# A minibinder for a plant ubiquitin-like domain

The target is a ubiquitin-like domain-containing protein from Arabidopsis lyrata subsp. lyrata: MIRVSGADDYGGVFEIGNMGELSLSDKVASLKMRIGLTIQIPAHRQMLSGKAGVLEDNRSLAHYNDGAGEILTVSW

Our starting design is a 92-residue minibinder: LSEEEVYELARRRGGSPFITYRPKSLKAALPFLKMLARGALLRNGINPEDYSPEEFERLVDRIVDILKEKVKERGMLYIPVEEFDRYVEEVQ

Here is the predicted structure of the unmutated complex.
């Protein structure tokens, strides 16, 4: 299960859970597209971050997965 | 609601996509609620080109009013994506 969190401009926090059929073989860019469909922020404006820093669009989610169910952070 | 309670609710729904949102205040929530409402309309095939800007914003504002009541009742928003589909139908 992929979980993504973020904040509004005023410090309120949100989470988008259970991103459908995304798998660890999918690219970070695909995740950004799914996020954009939900909160209406274009994928190219998004920055996704995890424990190891900023996720690169052309890498698979598996490249960044540590197996611990990490919550990714989106900002824009 | 605690993080565990939200996760349990999502699990009971068979893993459907969901959004949670804990704003600092209702006033502070309005811009993000508008973003969610616009997304729901677009995902459901409501094309802004078929409406004047004022008509489209009226649809946005009607969905936002529904979401505001949820926030007032609970201090937060928990919403499965399919619930947005119902709201889009209601405001048309």
């Amino acid at each position: 299960m992929i979980r993504v969190s973020g904040a509004d401009d005023y410090g309120g926090v949100f989470e988008i859970g259970n991103m459908g059929e995304l798998s660890l073989s999918d690219k970070v860019a695909s995740l950004k597209m799914r996020i954009g469909l939900t909160i209406q922020i274009p994928a190219h404006r998004q920055m996704l971050s995890g424990k190891a820093g900023v996720l690169e669009d052309n890498r698979s989610l598996a490249h960044y997965n540590d197996g611990a169910g990490e919550i990714l952070t989106v900002s824009w | 609601l605690s993080e565990e309670e939200v996760y349990e609710l999502a699990r009971r729904r068979g893993g459907s996509p969901f959004i949670t949102y804990r704003p600092k205040s209702l006033k502070a929530a309005l811009p993000f609620l508008k973003m969610l409402a616009r997304g729901a309309l677009l995902r459901n095939g409501i094309n802004p080109e078929d409406y004047s800007p004022e008509e489209f914003e009226r649809l946005v504002d009607r969905i936002v009013d529904i979401l505001k009541e949820k926030v007032k009742e609970r201090g937060m928003l928990y919403i499965p994506v399919e619930e947005f589909d119902r709201y889009v139908e209601e405001v048309q």

The site has two parts. One is a target strand running from Gly11 to Gly17, with Asp8, Tyr10 and Asn18 nearby, and the binder's first strand pairs with it. The other is the end of a target helix, Leu37 to Ile39, and the loop that follows, which face the binder's second helix.

Every structure and binding effect here comes from computation, with nothing measured. We compare each variant with the reference, the best design up to that point, and edits always refer to binder residues.

## The rim and the second helix

We begin with Glu3→Asn/Tyr7→Leu/Lys24→Ala, which is predicted to be neutral, so the reference stays. Glu3 gives up a salt bridge to target Arg3, but also escapes the like charge of target Glu15. Leu7 loses the tyrosine's packing against target Met1 and Arg3, and Ala24 only grazes target Gly11, where the lysine rested. These rim contacts seem dispensable, although gains and losses could be cancelling.

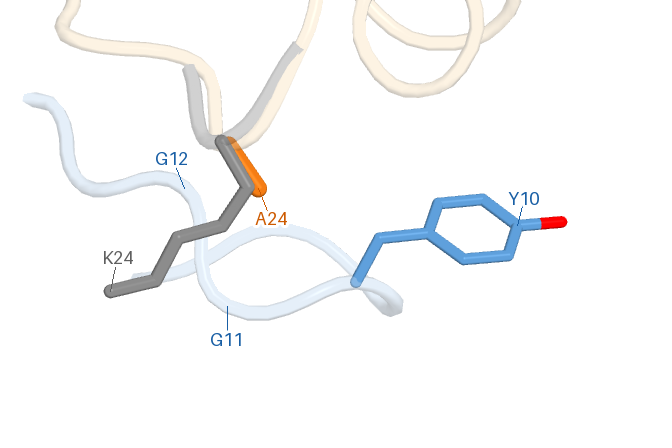
Lys24→Ala near target Tyr10, Gly11 and Gly12, with the old side chain gray, the new one orange and target residues blue. Here and below, any dashes link polar atoms that lie close in one sampled model; only those that persist from model to model count as bonds in the text.

With Phe18→Tyr/Phe32→Ala/Leu42→Ile, predicted affinity is lower. Tyr18 keeps the backbone hydrogen bond to target Gly17, and position 42 brushes target Gln40 as before. The conspicuous change is at 32, where alanine cannot reach target Phe14 and Ile39 as the ring did. Binder Met35 also slips off target Ile41. Lost hydrophobic packing is the likely cause, though no edit is tested alone.

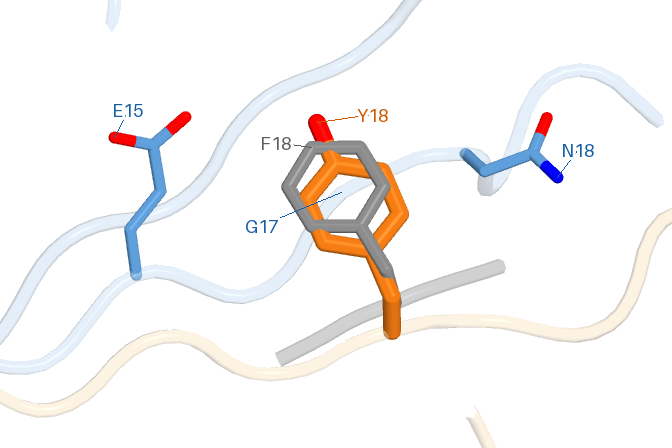
Phe18→Tyr beside target Glu15, Gly17 and Asn18.

Ala28→Glu/Phe32→Tyr/Arg43→His ranks far worse, and the complex can no longer be modelled with confidence. In the reference, Ala28 lies against target Tyr10, Phe32 covers hydrophobic side chains, and Arg43 hydrogen-bonds to the backbone of target Leu37. A new charge or hydroxyl might be hard to bury, and histidine might fall short of that backbone. We cannot tell which matters most.

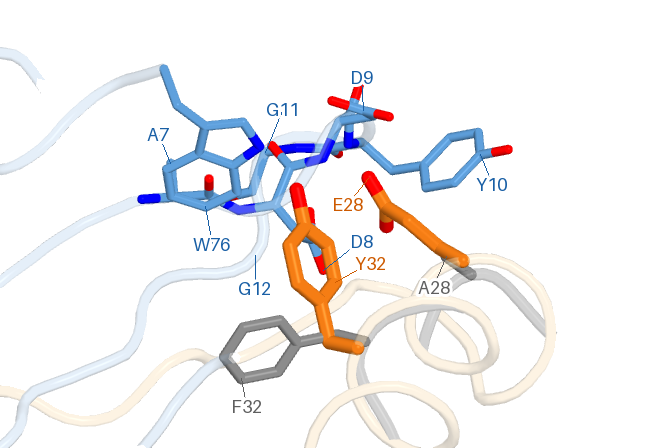
Phe32→Tyr and Ala28→Glu, laid onto the earlier design's pose, near target Asp8, Tyr10 and Trp76.

Glu3→Pro on its own leaves predicted affinity about the same. The salt bridge to target Arg3 goes again, as does the repulsion from target Glu15, and proline makes no lasting contact. Together with the asparagine variant, this suggests that the glutamate contributes little overall.

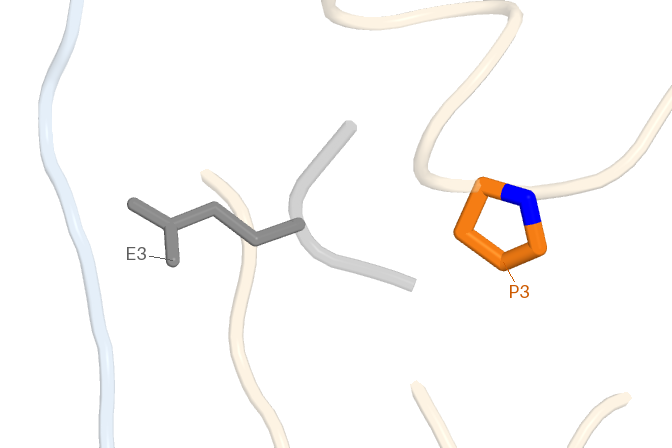
Glu3→Pro, with the old binder laid onto the new pose and no target residue close enough to draw.

Ile63→Val is also predicted to be neutral. This position in the binder's third helix has no stable contact with the target in either form, and the design appears to tolerate one methyl group fewer. We are still on the starting sequence.

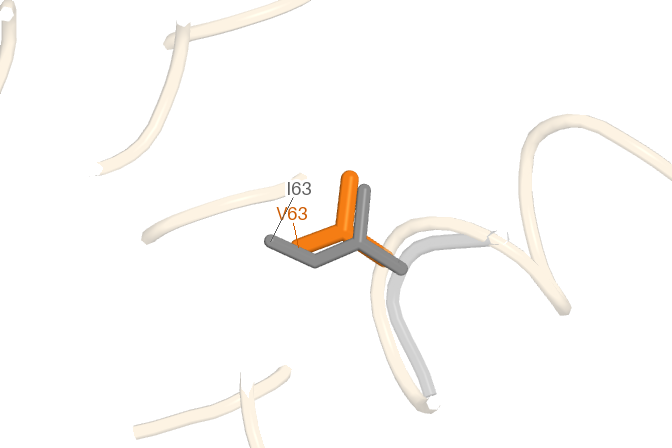
Ile63→Val, with no target residue near enough to show.

Met35→Arg is predicted to improve binding, and it becomes the reference. Methionine, in the second helix, lay against target Ile39 and Ile41. Arginine keeps both contacts and adds a hydrogen bond to the backbone of target Gln40. That probably explains the gain: its long aliphatic stem can do the methionine's job while its tip donates to a backbone carbonyl.

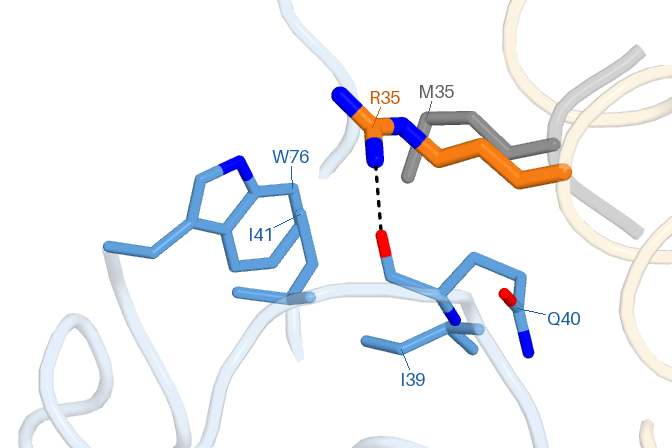
Met35→Arg among target Ile39, Gln40, Ile41 and Trp76.

## The paired strand and its neighbours

For Tyr21→Met, predicted affinity decreases sharply, and no reliable binding pose emerges. Tyr21 projects from the paired strand, packs against target Asp8 and Phe14, and hydrogen-bonds to that aspartate. Methionine offers neither a flat ring nor a hydroxyl. Either could be the important loss, since this edit removes both.

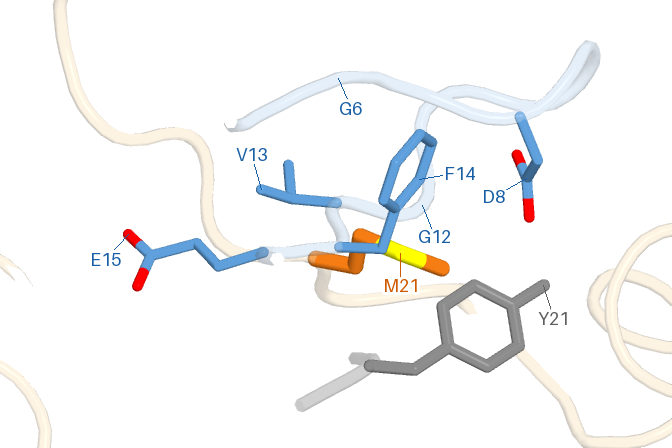
Tyr21→Met, laid onto the earlier design's pose, with target Asp8, Val13, Phe14 and Glu15.

Leu36→Ala is predicted to be strongly deleterious, again leaving the pose uncertain. The direct contacts hardly explain this, because the leucine only skims target Thr38 and Ile39. It may instead support the packing that holds the binder's second helix in place, where an alanine would leave a cavity.

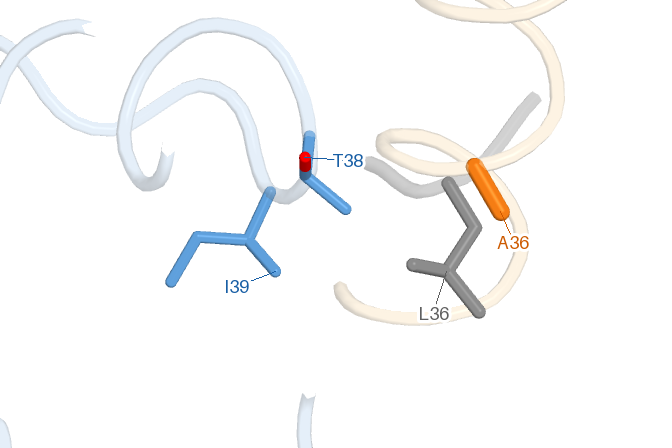
Leu36→Ala, laid onto the earlier design's pose, beside target Thr38 and Ile39.

Arg11→Asn ranks about level with the reference. The arginine, in the first helix, leans on target Asn18, while the shorter asparagine makes only glancing contact there and with target Met1. Here is another piece of the rim that seems to matter little.

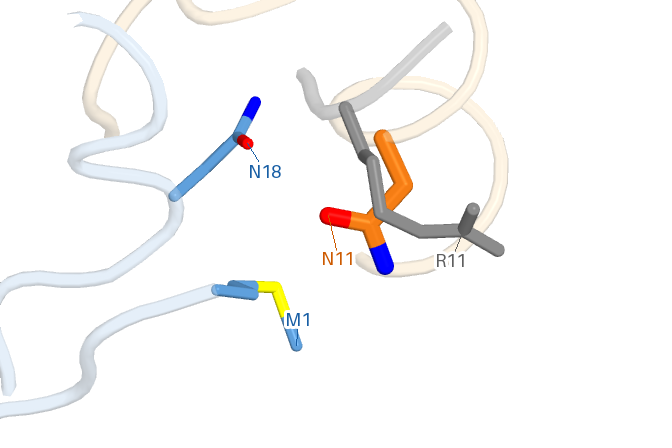
Arg11→Asn near target Met1 and Asn18.

With Pro17→Gln/Ile19→Tyr/Arg35→Trp, predicted affinity is much lower. Yet contacts do form: Gln17 hydrogen-bonds to target Thr38, both it and Tyr19 pack against target Ile16, and Trp35 reaches target Trp76. Against that, position 35 loses target Ile39 and the hydrogen bond to target Gln40. That loss may contribute, as may crowding by Tyr19 or a looser loop without proline. Added contacts alone do not guarantee a better prediction.

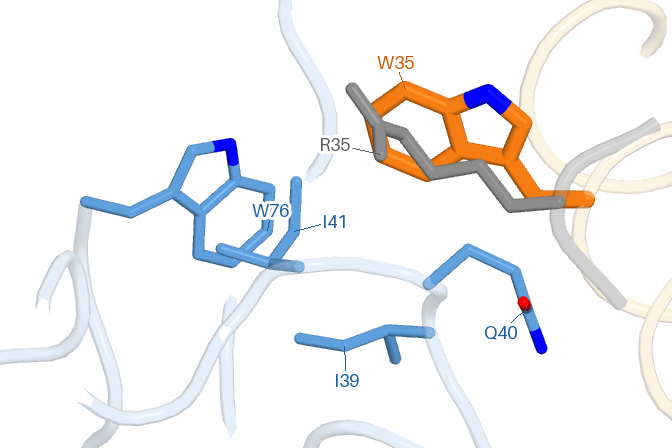
Arg35→Trp with target Ile39, Gln40, Ile41 and Trp76.

Predicted affinity is essentially unchanged by Arg22→Lys. Both residues make the same backbone-to-backbone hydrogen bond with target Val13. Strand pairing works through main-chain atoms, so swapping one long, positive side chain for another plausibly costs nothing.

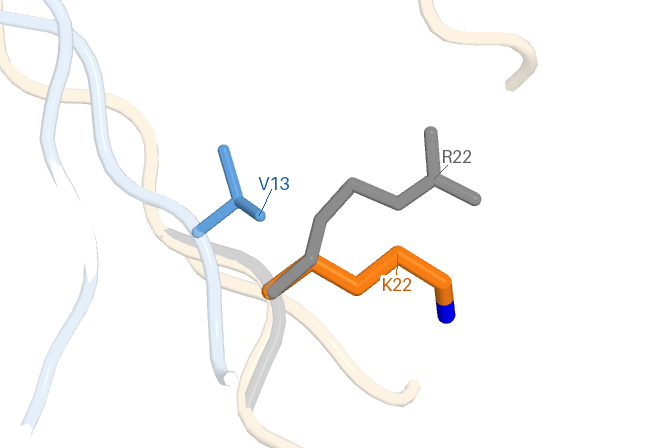
Arg22→Lys next to target Val13.

Leu36→His ranks far worse, with no trustworthy pose. Histidine has much more bulk than alanine, but it is flat and polar. Taken together, the two edits suggest that this spot beside target Thr38 and Ile39 needs leucine's hydrophobic shape, perhaps for the binder's own fold.

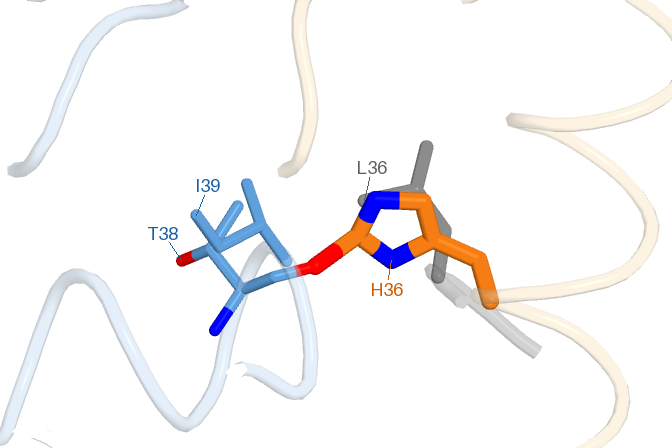
Leu36→His beside target Thr38 and Ile39.

Pro23→Leu is predicted to impair binding severely, and the binder's placement becomes uncertain. The proline only grazes target Gly12, so lost contact is a poor explanation. It sits just after the paired strand, where its rigid ring may set the turn toward the second helix. Leucine could also be too large for the space.

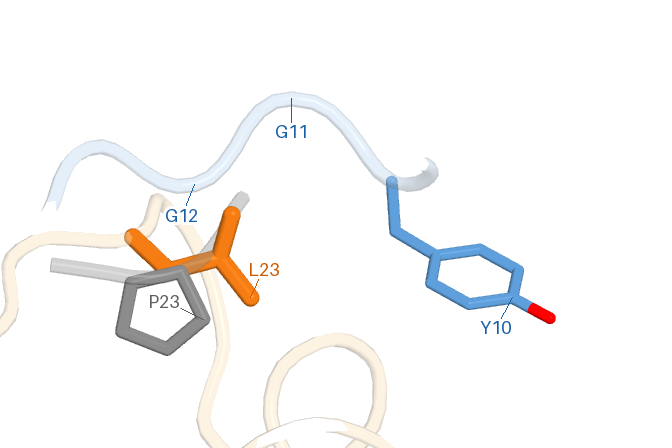
Pro23→Leu near target Tyr10, Gly11 and Gly12.

## Against the end of the target helix

Predicted affinity increases with Ser16→Val/Gly39→Ala/Phe84→Ile, and all three edits join Arg35 in the new reference. Ala39 settles against target Thr38, Ile39 and Gln40, which the glycine scarcely reached or missed. Nearby, binder Leu36 now packs against target Ile39, and binder Arg35 against target Trp76. Val16 makes a backbone hydrogen bond to target Asn18, one that the serine made in the starting design but not in the previous reference. Position 84 stays away from the target.

Alanine is an attractive explanation, since its methyl can fill a small gap and it favors a helix more than glycine does. Still, the credit belongs to the set.

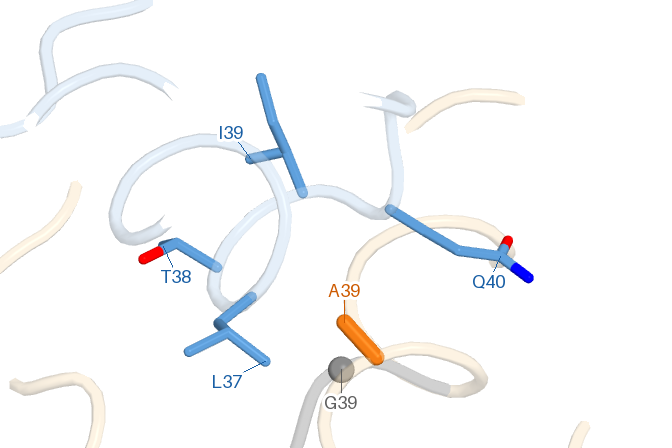
Gly39→Ala facing target Leu37, Thr38, Ile39 and Gln40.

Ala39→Arg lowers predicted affinity, so the alanine stays. Arginine hydrogen-bonds to the backbone of target Gly36 and spreads over target Gly36 to Ile39, but it gives up target Gln40. Small contacts also appear elsewhere, such as binder Val6 on target Leu37. Perhaps the large side chain nudges the binder out of a close fit, at a cost the hydrogen bond does not repay.

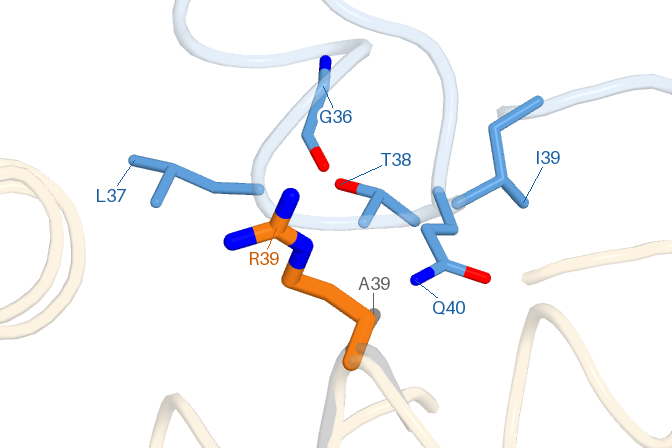
Ala39→Arg along target Gly36 to Gln40.

## The third helix and the loop before it

Lys70→Ile is predicted to be neutral. It trades a positive charge for a branched hydrophobic group in the third helix, but neither side chain engages the target, which is presumably why the change goes unnoticed.

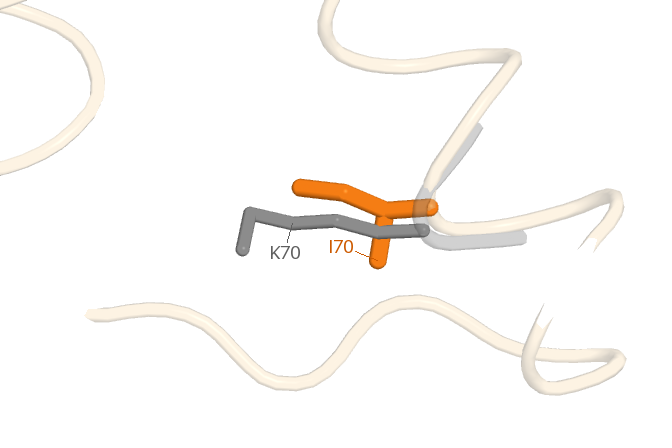
Lys70→Ile, with no target residue within drawing range.

Ile66→Leu ranks about the same as well. These isomers have similar size and hydrophobicity, and neither has a lasting contact with the target.

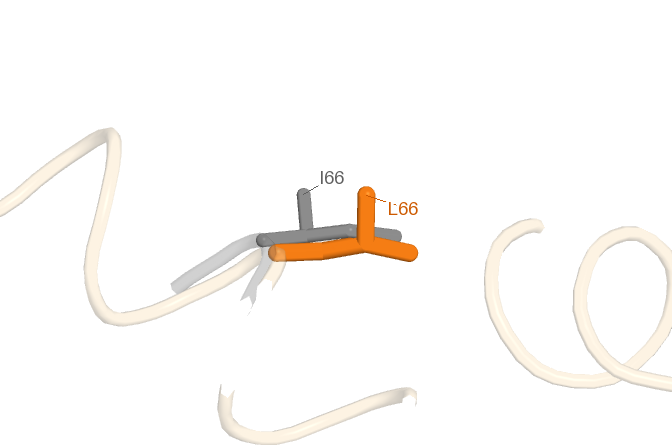
Ile66→Leu, too far from the target for any of its residues to appear.

For Asn47→Lys/Pro53→Glu/Lys68→Ala, predicted affinity holds steady. The edits rearrange charges on a loop and the third helix and remove a proline, all at positions that stay clear of the target.

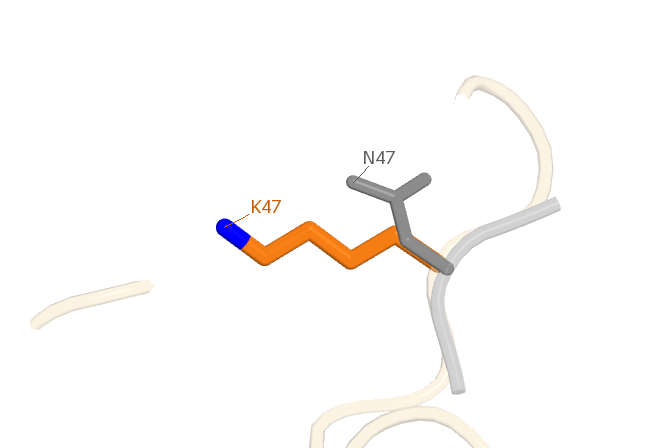
Asn47→Lys, with no target residue close enough to include.

Arg74→Tyr is predicted to have no real effect on binding. Neither the charged side chain nor the aromatic ring finds a steady partner on the target. None of these changes in and around the third helix is carried forward.

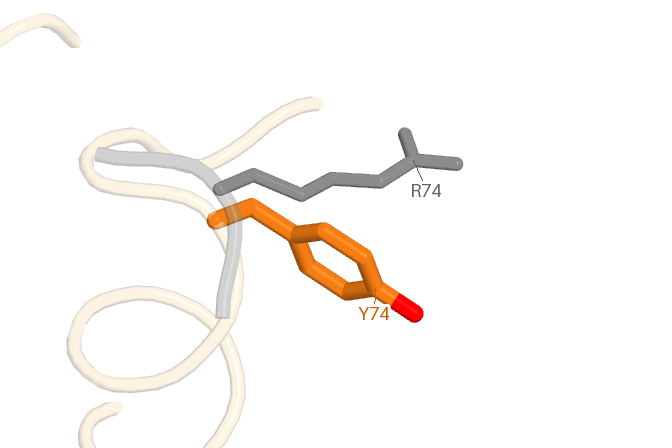
Arg74→Tyr, with no target residue near enough to be drawn.

## What this target wants

The best design carries Ser16→Val/Met35→Arg/Gly39→Ala/Phe84→Ile. It ranks far better than the start, and its interface is predicted with confidence. Its sequence is: LSEEEVYELARRRGGVPFITYRPKSLKAALPFLKRLARAALLRNGINPEDYSPEEFERLVDRIVDILKEKVKERGMLYIPVEEIDRYVEEVQ

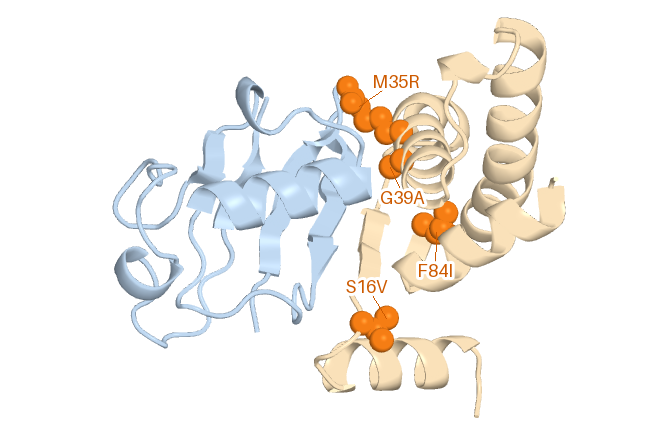
The whole final complex, with the target pale blue, the binder pale orange and the side chains that differ from the start as orange spheres.

The predictions favor a binder strand that pairs through its backbone, with Phe18, Thr20 and Arg22 bonding to target Gly17, Glu15 and Val13. On that strand, they favor tyrosine at 21, with a ring for target Phe14 and a hydroxyl for target Asp8, followed by proline at 23.

On the second helix, they favor leucine at 36, beside target Ile39, and arginine at 35, long enough to pack and still hydrogen-bond to the backbone of target Gln40. Position 39 suits a small residue, with alanine preferred to arginine. Phe32 on target Phe14 and Ile39, Ala28 on target Tyr10 and Arg43 at the backbone of target Leu37 look worth keeping, though they were changed only in combination.

The predictions argue against stripping the ring and hydroxyl from 21, replacing the proline at 23 with leucine, making 36 small or polar, and crowding 39. They are largely indifferent to the edits tried on the first and third helices, so the place to concentrate is where the binder's strand and second helix meet the target.